# Designing an antibody Fv against a helix-turn-helix protein

The target was a helix-turn-helix protein from Chitinophagaceae: MAKSDKQPTVKQLSDSDIDQIFSRIGKILKEKRKQMDISLDDLAYESGVSRSTLTRMLDGEDVNVRNLLKVVYSLNLSIDQVISFKK

The starting Fv, numbered sequentially along each chain, was: VH: QVQLQESGPGLVKPSETLSLTCTVSGGLGILRFNYWGWIRQPPGKGLEWIGSIDRSGSTYYNPSLKSRVTISVDTSKNQFSLKMNSMTAADTAVYYCARLSRVLIGDDIRHPLGYIGYWGQGTLVTVSS VL: QSALTQPPSVSGAPGQRVAISCTGSSANIGGGNPVHWYQQLPRTAPKLLIYGSNKRASGVPDRFSGSQSGTSASLVITGLQPEDEADYFCQSTDSSGNNLVFGTGTKVTVL

This is the structural model for those sequences.
Amino acid sequence: MAKSDKQPTVKQLSDSDIDQIFSRIGKILKEKRKQMDISLDDLAYESGVSRSTLTRMLDGEDVNVRNLLKVVYSLNLSIDQVISFKK
Amino acid sequence: QVQLQESGPGLVKPSETLSLTCTVSGGLGILRFNYWGWIRQPPGKGLEWIGSIDRSGSTYYNPSLKSRVTISVDTSKNQFSLKMNSMTAADTAVYYCARLSRVLIGDDIRHPLGYIGYWGQGTLVTVSS
Amino acid sequence: QSALTQPPSVSGAPGQRVAISCTGSSANIGGGNPVHWYQQLPRTAPKLLIYGSNKRASGVPDRFSGSQSGTSASLVITGLQPEDEADYFCQSTDSSGNNLVFGTGTKVTVL
Repeated sequence: MAKSDKQPTVKQLSDSDIDQIFSRIGKILKEKRKQMDISLDDLAYESGVSRSTLTRMLDGEDVNVRNLLKVVYSLNLSIDQVISFKK
Repeated sequence: QVQLQESGPGLVKPSETLSLTCTVSGGLGILRFNYWGWIRQPPGKGLEWIGSIDRSGSTYYNPSLKSRVTISVDTSKNQFSLKMNSMTAADTAVYYCARLSRVLIGDDIRHPLGYIGYWGQGTLVTVSS
Repeated sequence: QSALTQPPSVSGAPGQRVAISCTGSSANIGGGNPVHWYQQLPRTAPKLLIYGSNKRASGVPDRFSGSQSGTSASLVITGLQPEDEADYFCQSTDSSGNNLVFGTGTKVTVL
């Protein structure tokens, strides 16, 4: 008789889960930019991230981590304020 | 929302130094995106840019005024200032402080171009003996 | 550096279209530097109307529009209203990019 070692069930992040995380990131960054009353071009200049990449980021699209870090820092946020796996 | 308030004397004698202060209030992170300017307008006439100061402390002055103008920032008081030496009757004007903003040509982040996002209410400075 | 040239005045009846030109040189507008527009109501400070040549500032009605071509820019007001009676100034930067250059100003009169 094969007594199976019970493998722990590991829940993976789905593509849908990741899309929701990016949507939340975009919303948080967009709201912070509006709070600080700065333009996209001001943020692009201060962060060193192009306006086109900022637009995609704020709309919840997938962007690389280097660009995310630059923008989060420029908006005086910490990463844990922006990225959360909890809803 | 950022608010800008000029303060300083309304009357200056010829040859004396004008000293104006702009107090910045409202909004979060007011000084993080430090890009500030001074503009003046003689009564009934057009607008003249005096100078600007950016986050790094670099100043840019109208070449016609450069020898007489100093702009500085006091971050501890959320203020920036204008000093203009050797005032004459031709310097009588409404003086505006301003928060500047940037626009980029395309995606070129290396060459920002300035415009005025917010104006103060203005203060009349009269130069009279 | 010389100011950008605007007509001293333009006028129109309510509901009509007026256009304000802003003419520079290769050293500013002709070099591709954006043009911005400010509205100054009587006895008030200027306020931003158009930035980046064609973008409306927050709260500006869409009857205001801007454009830029060659060495010139234009502000167009459609559906002219009595509250649009004001002075209008264009602004760009010089060839260094560091110095702000204003237009000479245009008084809009609503007849």

All structures and binding effects described here were computed, not measured.

## Trial 1

Heavy N34H/Y60N replaced residues in CDR-H1 and CDR-H2 that had no stable contact with the target. Predicted binding improved, and the variant became the parent, the best design so far. H34 hydrogen-bonded to the backbone of target D37 and packed against I38, while N60 made no contact. The salt bridge to target E46 passed from heavy R55 to R32. The imidazole, which offers both a polar group and a flat face, was the likelier contributor, although it was not tested alone.

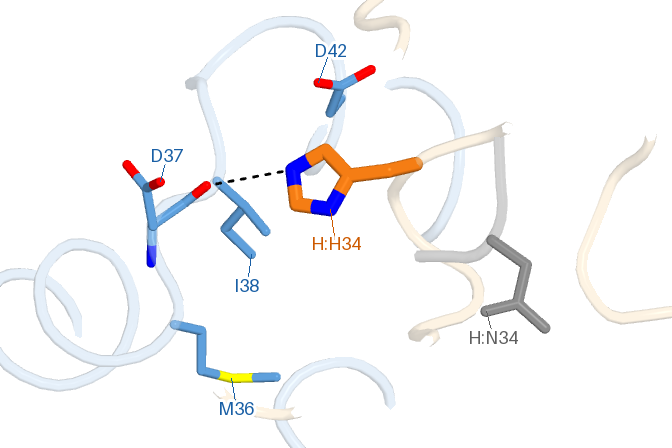
Heavy N34H near target M36, D37, I38 and D42, with the old side chain gray, the new one orange and the target blue. These views use one predicted model apiece and draw its polar contacts as dashes; only those that persist from model to model count as bonds in the text.

## Trial 2

Heavy R102Y/V103Y altered CDR-H3. R102 had packed against target D42 and Y45, binding D42 through a salt bridge and a backbone hydrogen bond; V103 had grazed D41. The computed effect on binding was roughly neutral, and the parent was retained. Y102 kept the packing and backbone bond, and Y103 remained peripheral. New contacts, including a backbone bond from heavy L104 to target R51, may have offset the lost charge pairing.

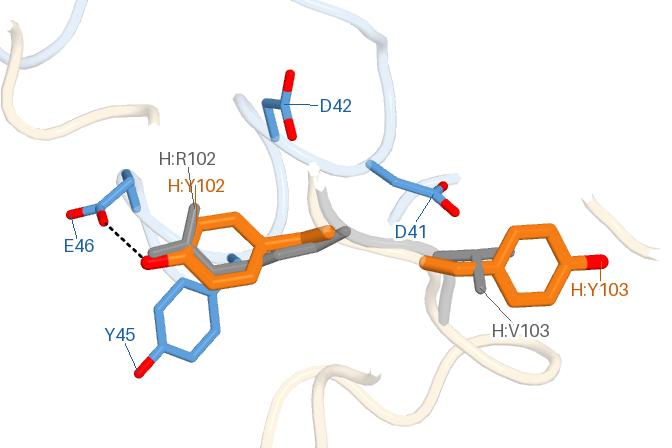
Heavy R102Y/V103Y near target D41, D42, Y45 and E46.

## Trial 3

Heavy D107H/Y118N changed two polar CDR-H3 contacts. D107 had rested against target S50 and hydrogen-bonded to S52, and Y118 had hydrogen-bonded to D37. The variant was modelled as a much looser binder than the parent. Neither replacement held the target. Histidine probably fitted the serines less well than a compact carboxylate, and asparagine may have been too short to reach D37.

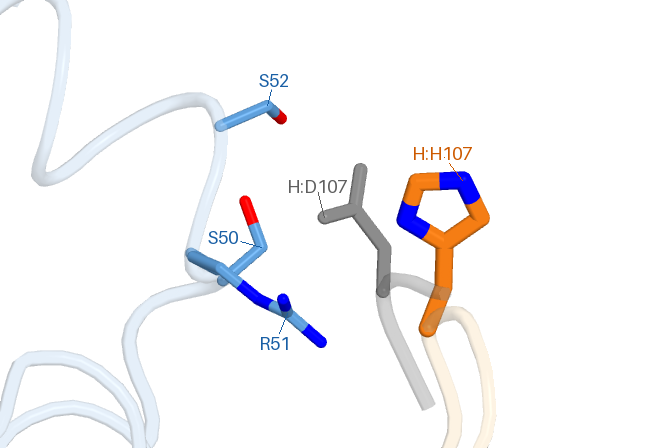
Heavy D107H near target S50, R51 and S52.

## Trial 4

In heavy L28T/G106L, the original CDR-H1 leucine had packed against target M36, and the CDR-H3 glycine had made a backbone hydrogen bond to R51. According to the model, the pair likely diminished binding greatly. No reliable complex emerged, so new contacts could not be assigned. Glycine permits tight turns and close approach, and a leucine may have prevented either.

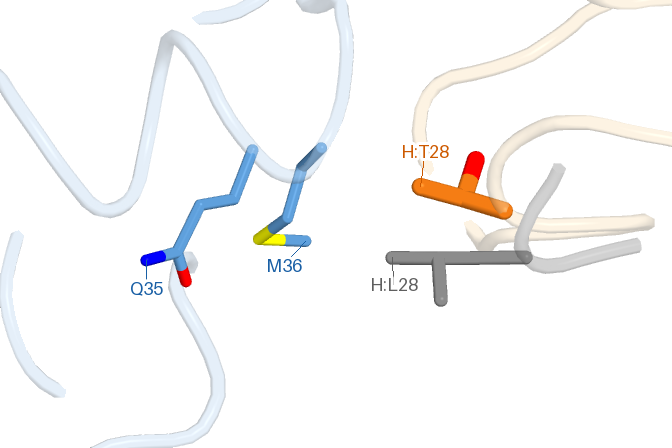
Heavy L28T near target Q35 and M36.

## Trial 5

Heavy D107S/I109P replaced the aspartate that engaged target S50 and S52 and an isoleucine lying against A44 and G48. These mutations seemed to leave predicted affinity lower. S107 only brushed S50, P109 made no lasting contact, and heavy G106 lost its bond to target R51. The shorter side chains, perhaps with proline's backbone constraint, apparently loosened this stretch of CDR-H3.

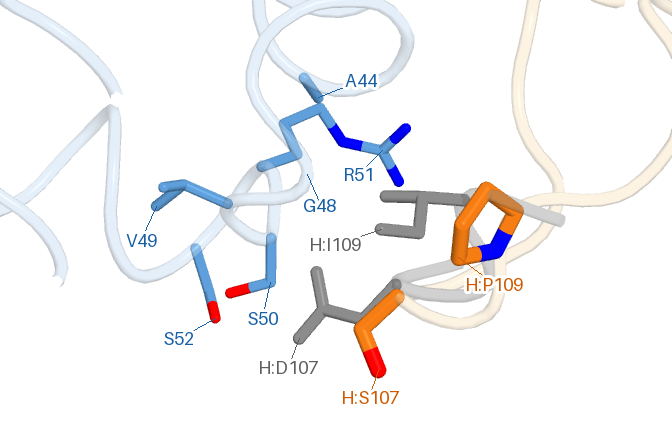
Heavy D107S/I109P near target A44, G48, S50 and S52.

## Trial 6

Heavy R99K/R102L/G106I/Y118F altered four CDR-H3 contacts. R99 and Y118 had bound target D37, R102 had engaged D42 and Y45, and G106 had bonded to R51. Modelled binding deteriorated sharply, and the complex could not be placed with confidence. Leucine and phenylalanine lack the groups that had paired with the aspartates, and position 106 had again acquired bulk. Any of these could have contributed.

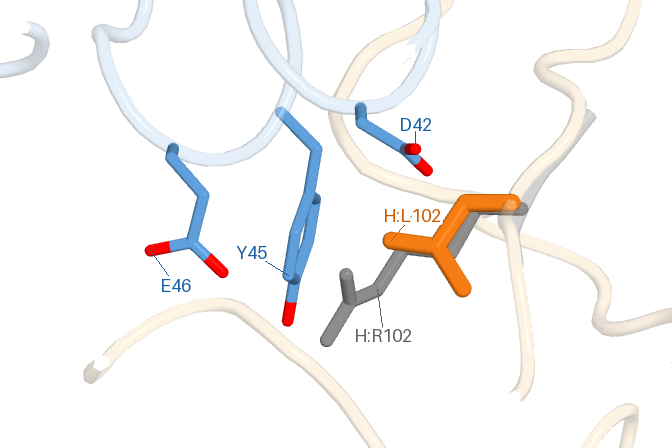
Heavy R102L near target D42, Y45 and E46.

## Trial 7

Heavy R32G/V103L removed a CDR-H1 arginine that had formed a salt bridge with target E46 and a hydrogen bond to the S74 backbone, and enlarged the valine beside D41. The predicted effect was strongly negative. G32 made no contact and L103 remained marginal, although heavy R55 took over the E46 salt bridge. The loss may therefore have reflected the missing S74 contact or a more flexible loop.

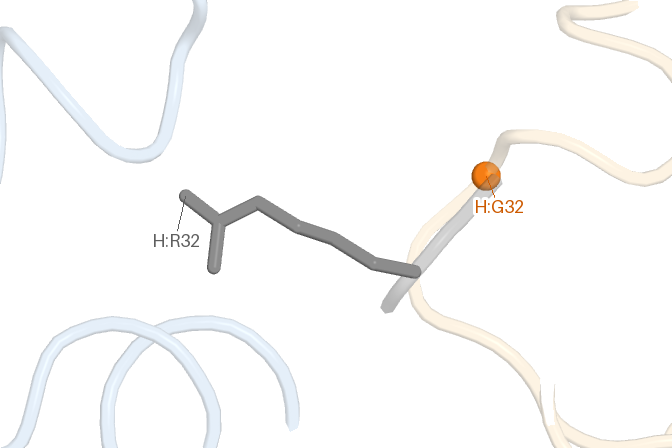
Heavy R32G, with no target residue close enough to be drawn.

## Trial 8

Heavy L31Y/F33N/G114Q was combined with light N99S. F33 had packed against target M36, I38, L43, E46 and S74, L31 had grazed M36, and the other two had no stable contacts. The result was predicted to bind far more loosely than the parent. Y31 gained packing and a hydrogen bond to target N76, and N33 bonded to the S74 backbone. However, N33 no longer reached L43, and heavy H34 lost its bond to target D37. The new polar contacts probably could not replace a phenyl ring on this largely hydrophobic patch.

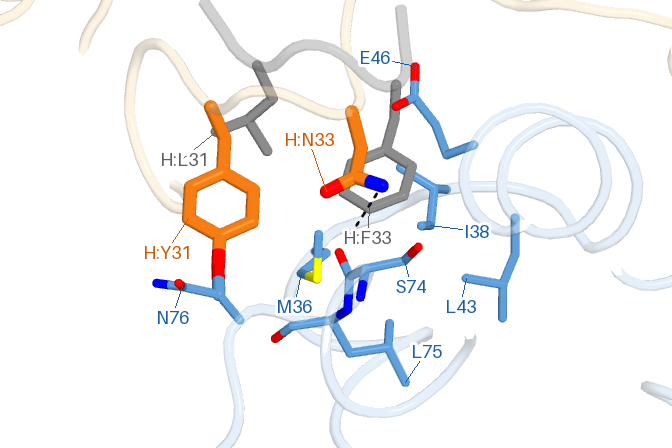
Heavy L31Y/F33N near target M36, I38, L43, S74 and N76.

## Trial 9

Heavy D54S/I109L/H111R/G117A changed one CDR-H2 and three CDR-H3 residues. Only I109 had consistently touched the target, at A44 and G48. The model indicated that the set likely enhanced binding, and it became the parent. L109 covered the same residues, the other three made no contacts, and heavy R32 lost its salt bridge to target E46. The contacts did not explain the gain, although removing an acid and adding a base may have suited the target's acidic face.

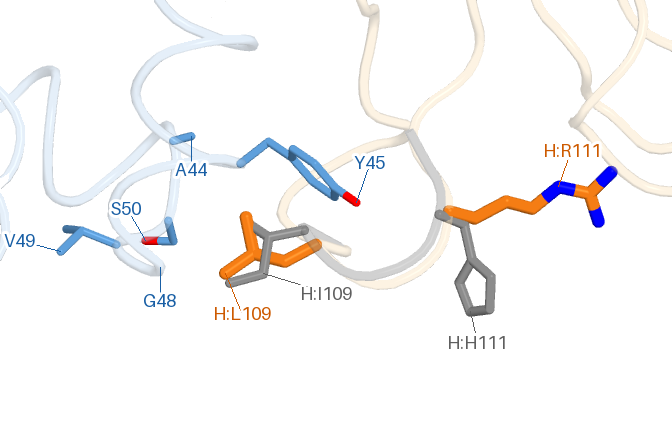
Heavy I109L/H111R near target A44, Y45, G48 and S50.

## Trial 10

Heavy R102Y was paired with light N98K, at a CDR-L3 position without target contact. In this parent, R102 formed salt bridges with both target D42 and E46 and packed against D42 and Y45. Computed affinity fell, and the parent was kept. Y102 retained only the backbone bond to D42, and K98 made no contact. Tyrosine may have cost more than in trial 2 because the arginine now served two carboxylates.

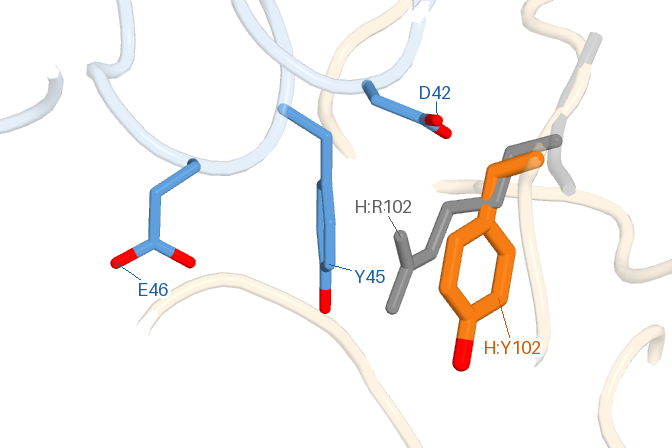
Heavy R102Y near target D42, Y45 and E46.

## Trial 11

Heavy F33V/Y118Q replaced the ring on the target's M36 and I38 patch and the tyrosine bonded to D37. Binding probably deteriorated, according to the prediction. V33 still met target I38, E46 and S74 but lost M36 and L43, and Q118 made no contact. Valine was hydrophobic but apparently too small to span the patch, though the lost D37 bond may also have mattered.

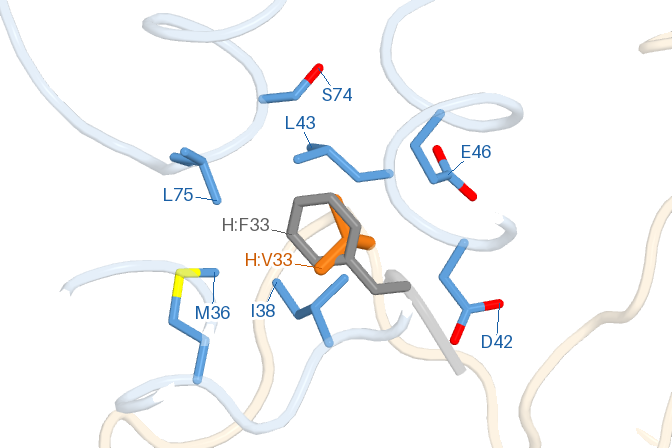
Heavy F33V near target M36, I38, L43, E46 and S74.

## Trial 12

Heavy F33N/L104F/G106Y/L109I changed both CDR-H1 and CDR-H3. F33 had covered the hydrophobic patch, L104 had packed against target D41 and made backbone bonds to D41 and R51, G106 had bonded to R51, and L109 had covered A44 and G48. The modelled effect was severely negative, with no dependable binding geometry. Isoleucine had served at 109 before, so the loss of the ring at 33 and added bulk at 104 and 106 were likelier causes.

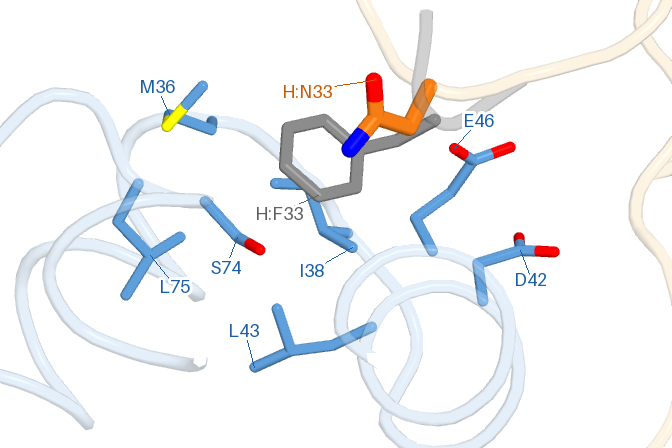
Heavy F33N near target M36, I38, L43, E46 and S74.

## Trial 13

Heavy L28R/R32L/P112N/Y118K replaced residues that had contacted target M36, S74, Y45 and D37, respectively. The variant was computed to be a looser binder than the parent. R28, L32 and N112 only skimmed M36, N76 and Y45, and K118 failed to engage D37 despite its complementary charge. Several weakened contacts probably added up, including the loss of proline's snug fit against the tyrosine.

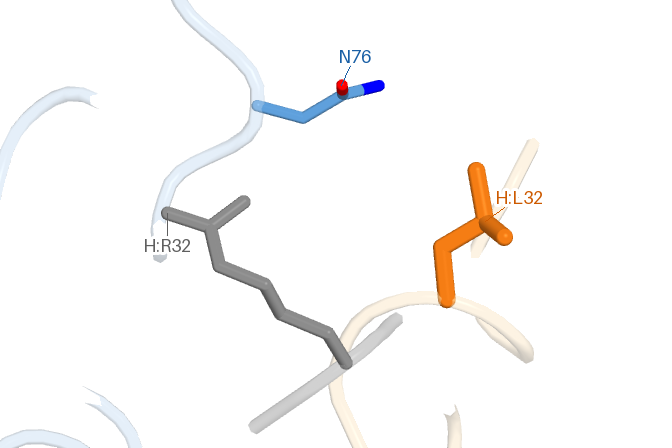
Heavy R32L near target N76.

## Trial 14

Heavy S101R/L104Q altered a CDR-H3 serine hydrogen-bonded to target D42 and the leucine that engaged D41 and R51. The model suggested greatly diminished binding and gave no trustworthy arrangement of the complex. Although arginine complements aspartate in charge, it may have been too large for a site occupied by serine. Glutamine could also have weakened the packing at 104.

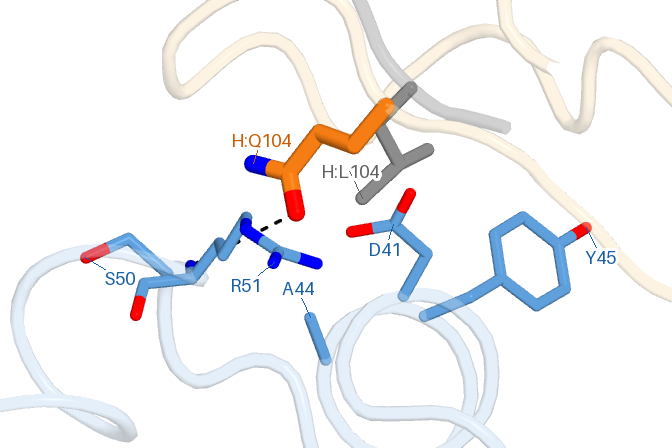
Heavy L104Q near target D41, A44, Y45 and R51.

## Trial 15

Heavy Y35P, in CDR-H1, was combined with light N98K. Neither original residue had a stable target contact. The pair appeared to leave predicted affinity higher, and the variant became the parent. Neither new residue touched the target, but heavy I30 now packed against target M36 and heavy R99 against D37. Heavy D107 lost a bond to target S52, and heavy R102 its packing on D42. Proline may have reshaped or stiffened CDR-H1, although a contribution from the lysine could not be excluded.

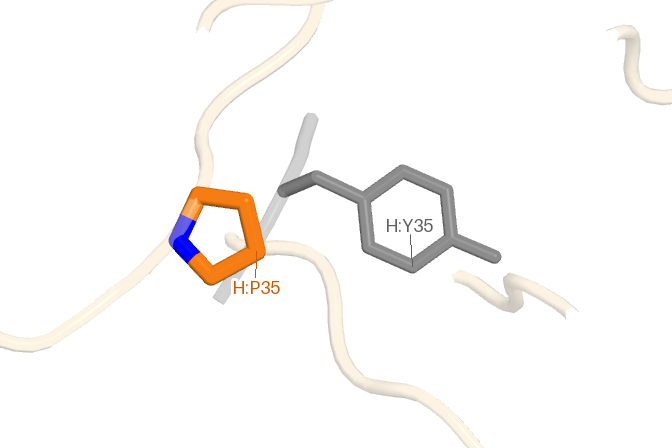
Heavy Y35P, with no target residue close enough to be drawn.

## Trial 16

Heavy H34Q/R102Y replaced the histidine, which now bonded to the backbone of target M36 and packed against I38, and the arginine bridging D42 and E46. Predicted binding declined. Q34 only grazed I38 and D42, while Y102 kept its backbone bond and Y45 packing but could form no salt bridge. Heavy I30, F33 and R55 also lost contacts. Both the imidazole's fit and the arginine's charge were plausibly missed.

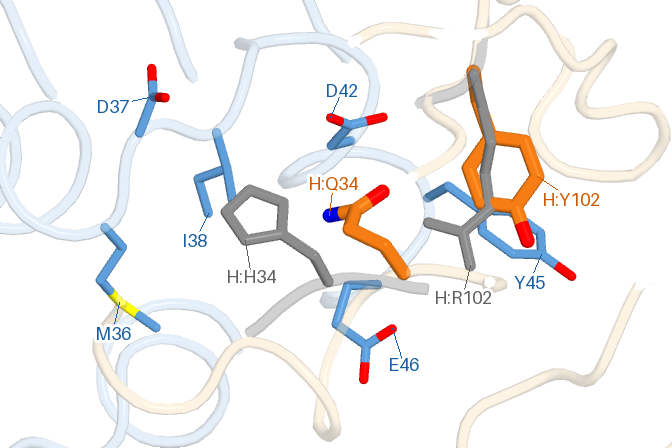
Heavy H34Q/R102Y near target M36, I38, D42, Y45 and E46.

## Trial 17

Heavy L28Q/F33Y/R55I/L104F spanned all three heavy CDRs. L28 had grazed target M36, F33 had packed against M36, I38, L75 and N76, R55 had contacted E46 and bonded to the S74 backbone, and L104 had engaged D41. The computed effect was strongly negative. Yet Y33 added contact with target K32 and hydrogen bonds to L75 and N76, and F104 reached Y45, while I55 lost the S74 bond. The contacts explained the decline poorly; a nonpolar residue beside E46 or strain from the larger side chains may have contributed.

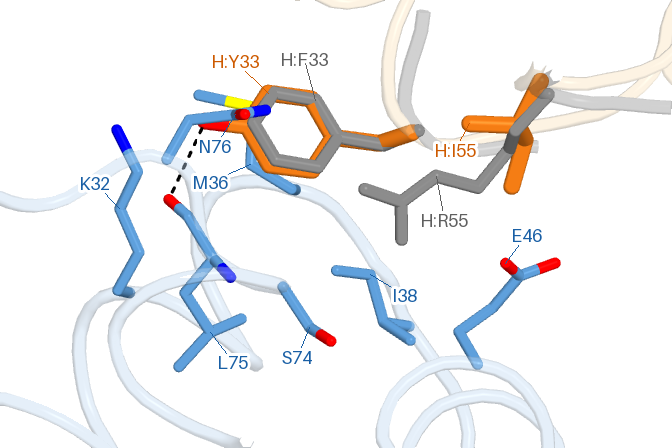
Heavy F33Y/R55I near target K32, M36, E46, S74, L75 and N76.

## Trial 18

Heavy L28M/F33Y/S101Q/L104Y replaced the leucine near target M36, the phenylalanine on the hydrophobic patch, the serine bonded to D42 and the leucine against D41. The variant was predicted to bind much more loosely than the parent, and its position on the target was uncertain. As in trial 14, enlarging residue 101 while changing 104 may have crowded CDR-H3 against the two aspartates.

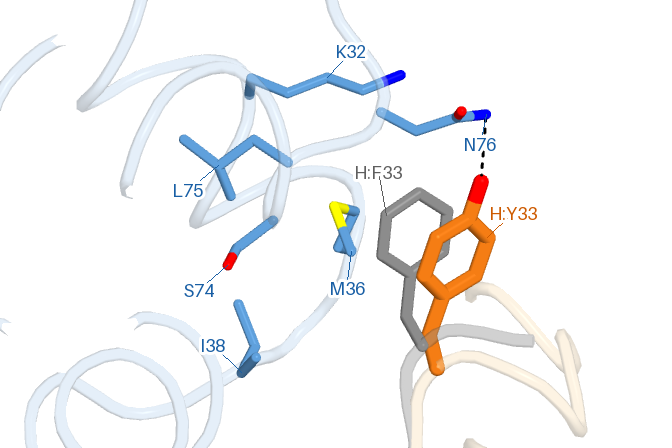
Heavy F33Y near target K32, M36, I38, L75 and N76.

## The final design and what the target favors

The best design came from trial 15 and carried heavy N34H/Y35P/D54S/Y60N/I109L/H111R/G117A with light N98K. It was predicted to bind far better than the starting Fv, through a confidently modelled interface.

Its sequence was: VH: QVQLQESGPGLVKPSETLSLTCTVSGGLGILRFHPWGWIRQPPGKGLEWIGSISRSGSTNYNPSLKSRVTISVDTSKNQFSLKMNSMTAADTAVYYCARLSRVLIGDDLRRPLGYIAYWGQGTLVTVSS VL: QSALTQPPSVSGAPGQRVAISCTGSSANIGGGNPVHWYQQLPRTAPKLLIYGSNKRASGVPDRFSGSQSGTSASLVITGLQPEDEADYFCQSTDSSGKNLVFGTGTKVTVL

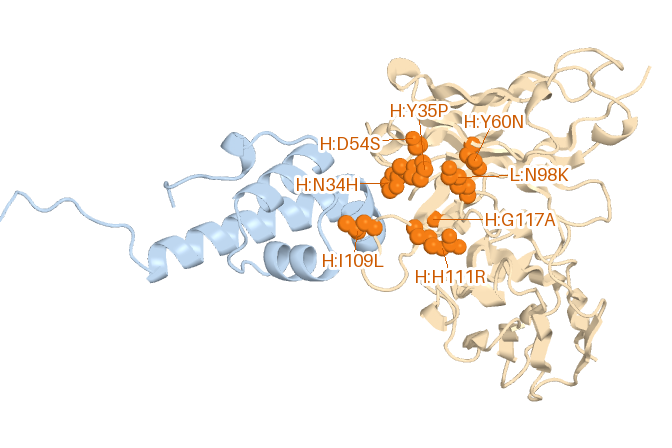
The final complex, with the target pale blue, the binder pale orange and side chains that differ from the start as orange spheres.

The heavy chain carried the interface. On the target's hydrophobic patch of M36, I38 and L75, the predictions favored phenylalanine at heavy 33, flanked by I30 and by a histidine at 34 that could both pack and hydrogen-bond. The acidic target residues D37, D42 and E46 were best served by heavy R99 and R102, with a small hydroxyl at 101. Heavy R55 lay against target E46 and bonded to the S74 backbone.

Along the rest of CDR-H3, the predictions favored leucine at 104 against target D41, glycine at 106 beside R51, aspartate at 107 by S50, leucine or isoleucine at 109 over A44 and G48, and proline at 112 against Y45.

They disfavored variants that enlarged heavy 101 or 106, replaced F33, L104 or D107, or removed R32, R55 or Y118. Because mutations were always tested in groups, these preferences were inferences. Overall, the predictions favored preserving the central contacts and varying nearby positions that did not yet touch the target.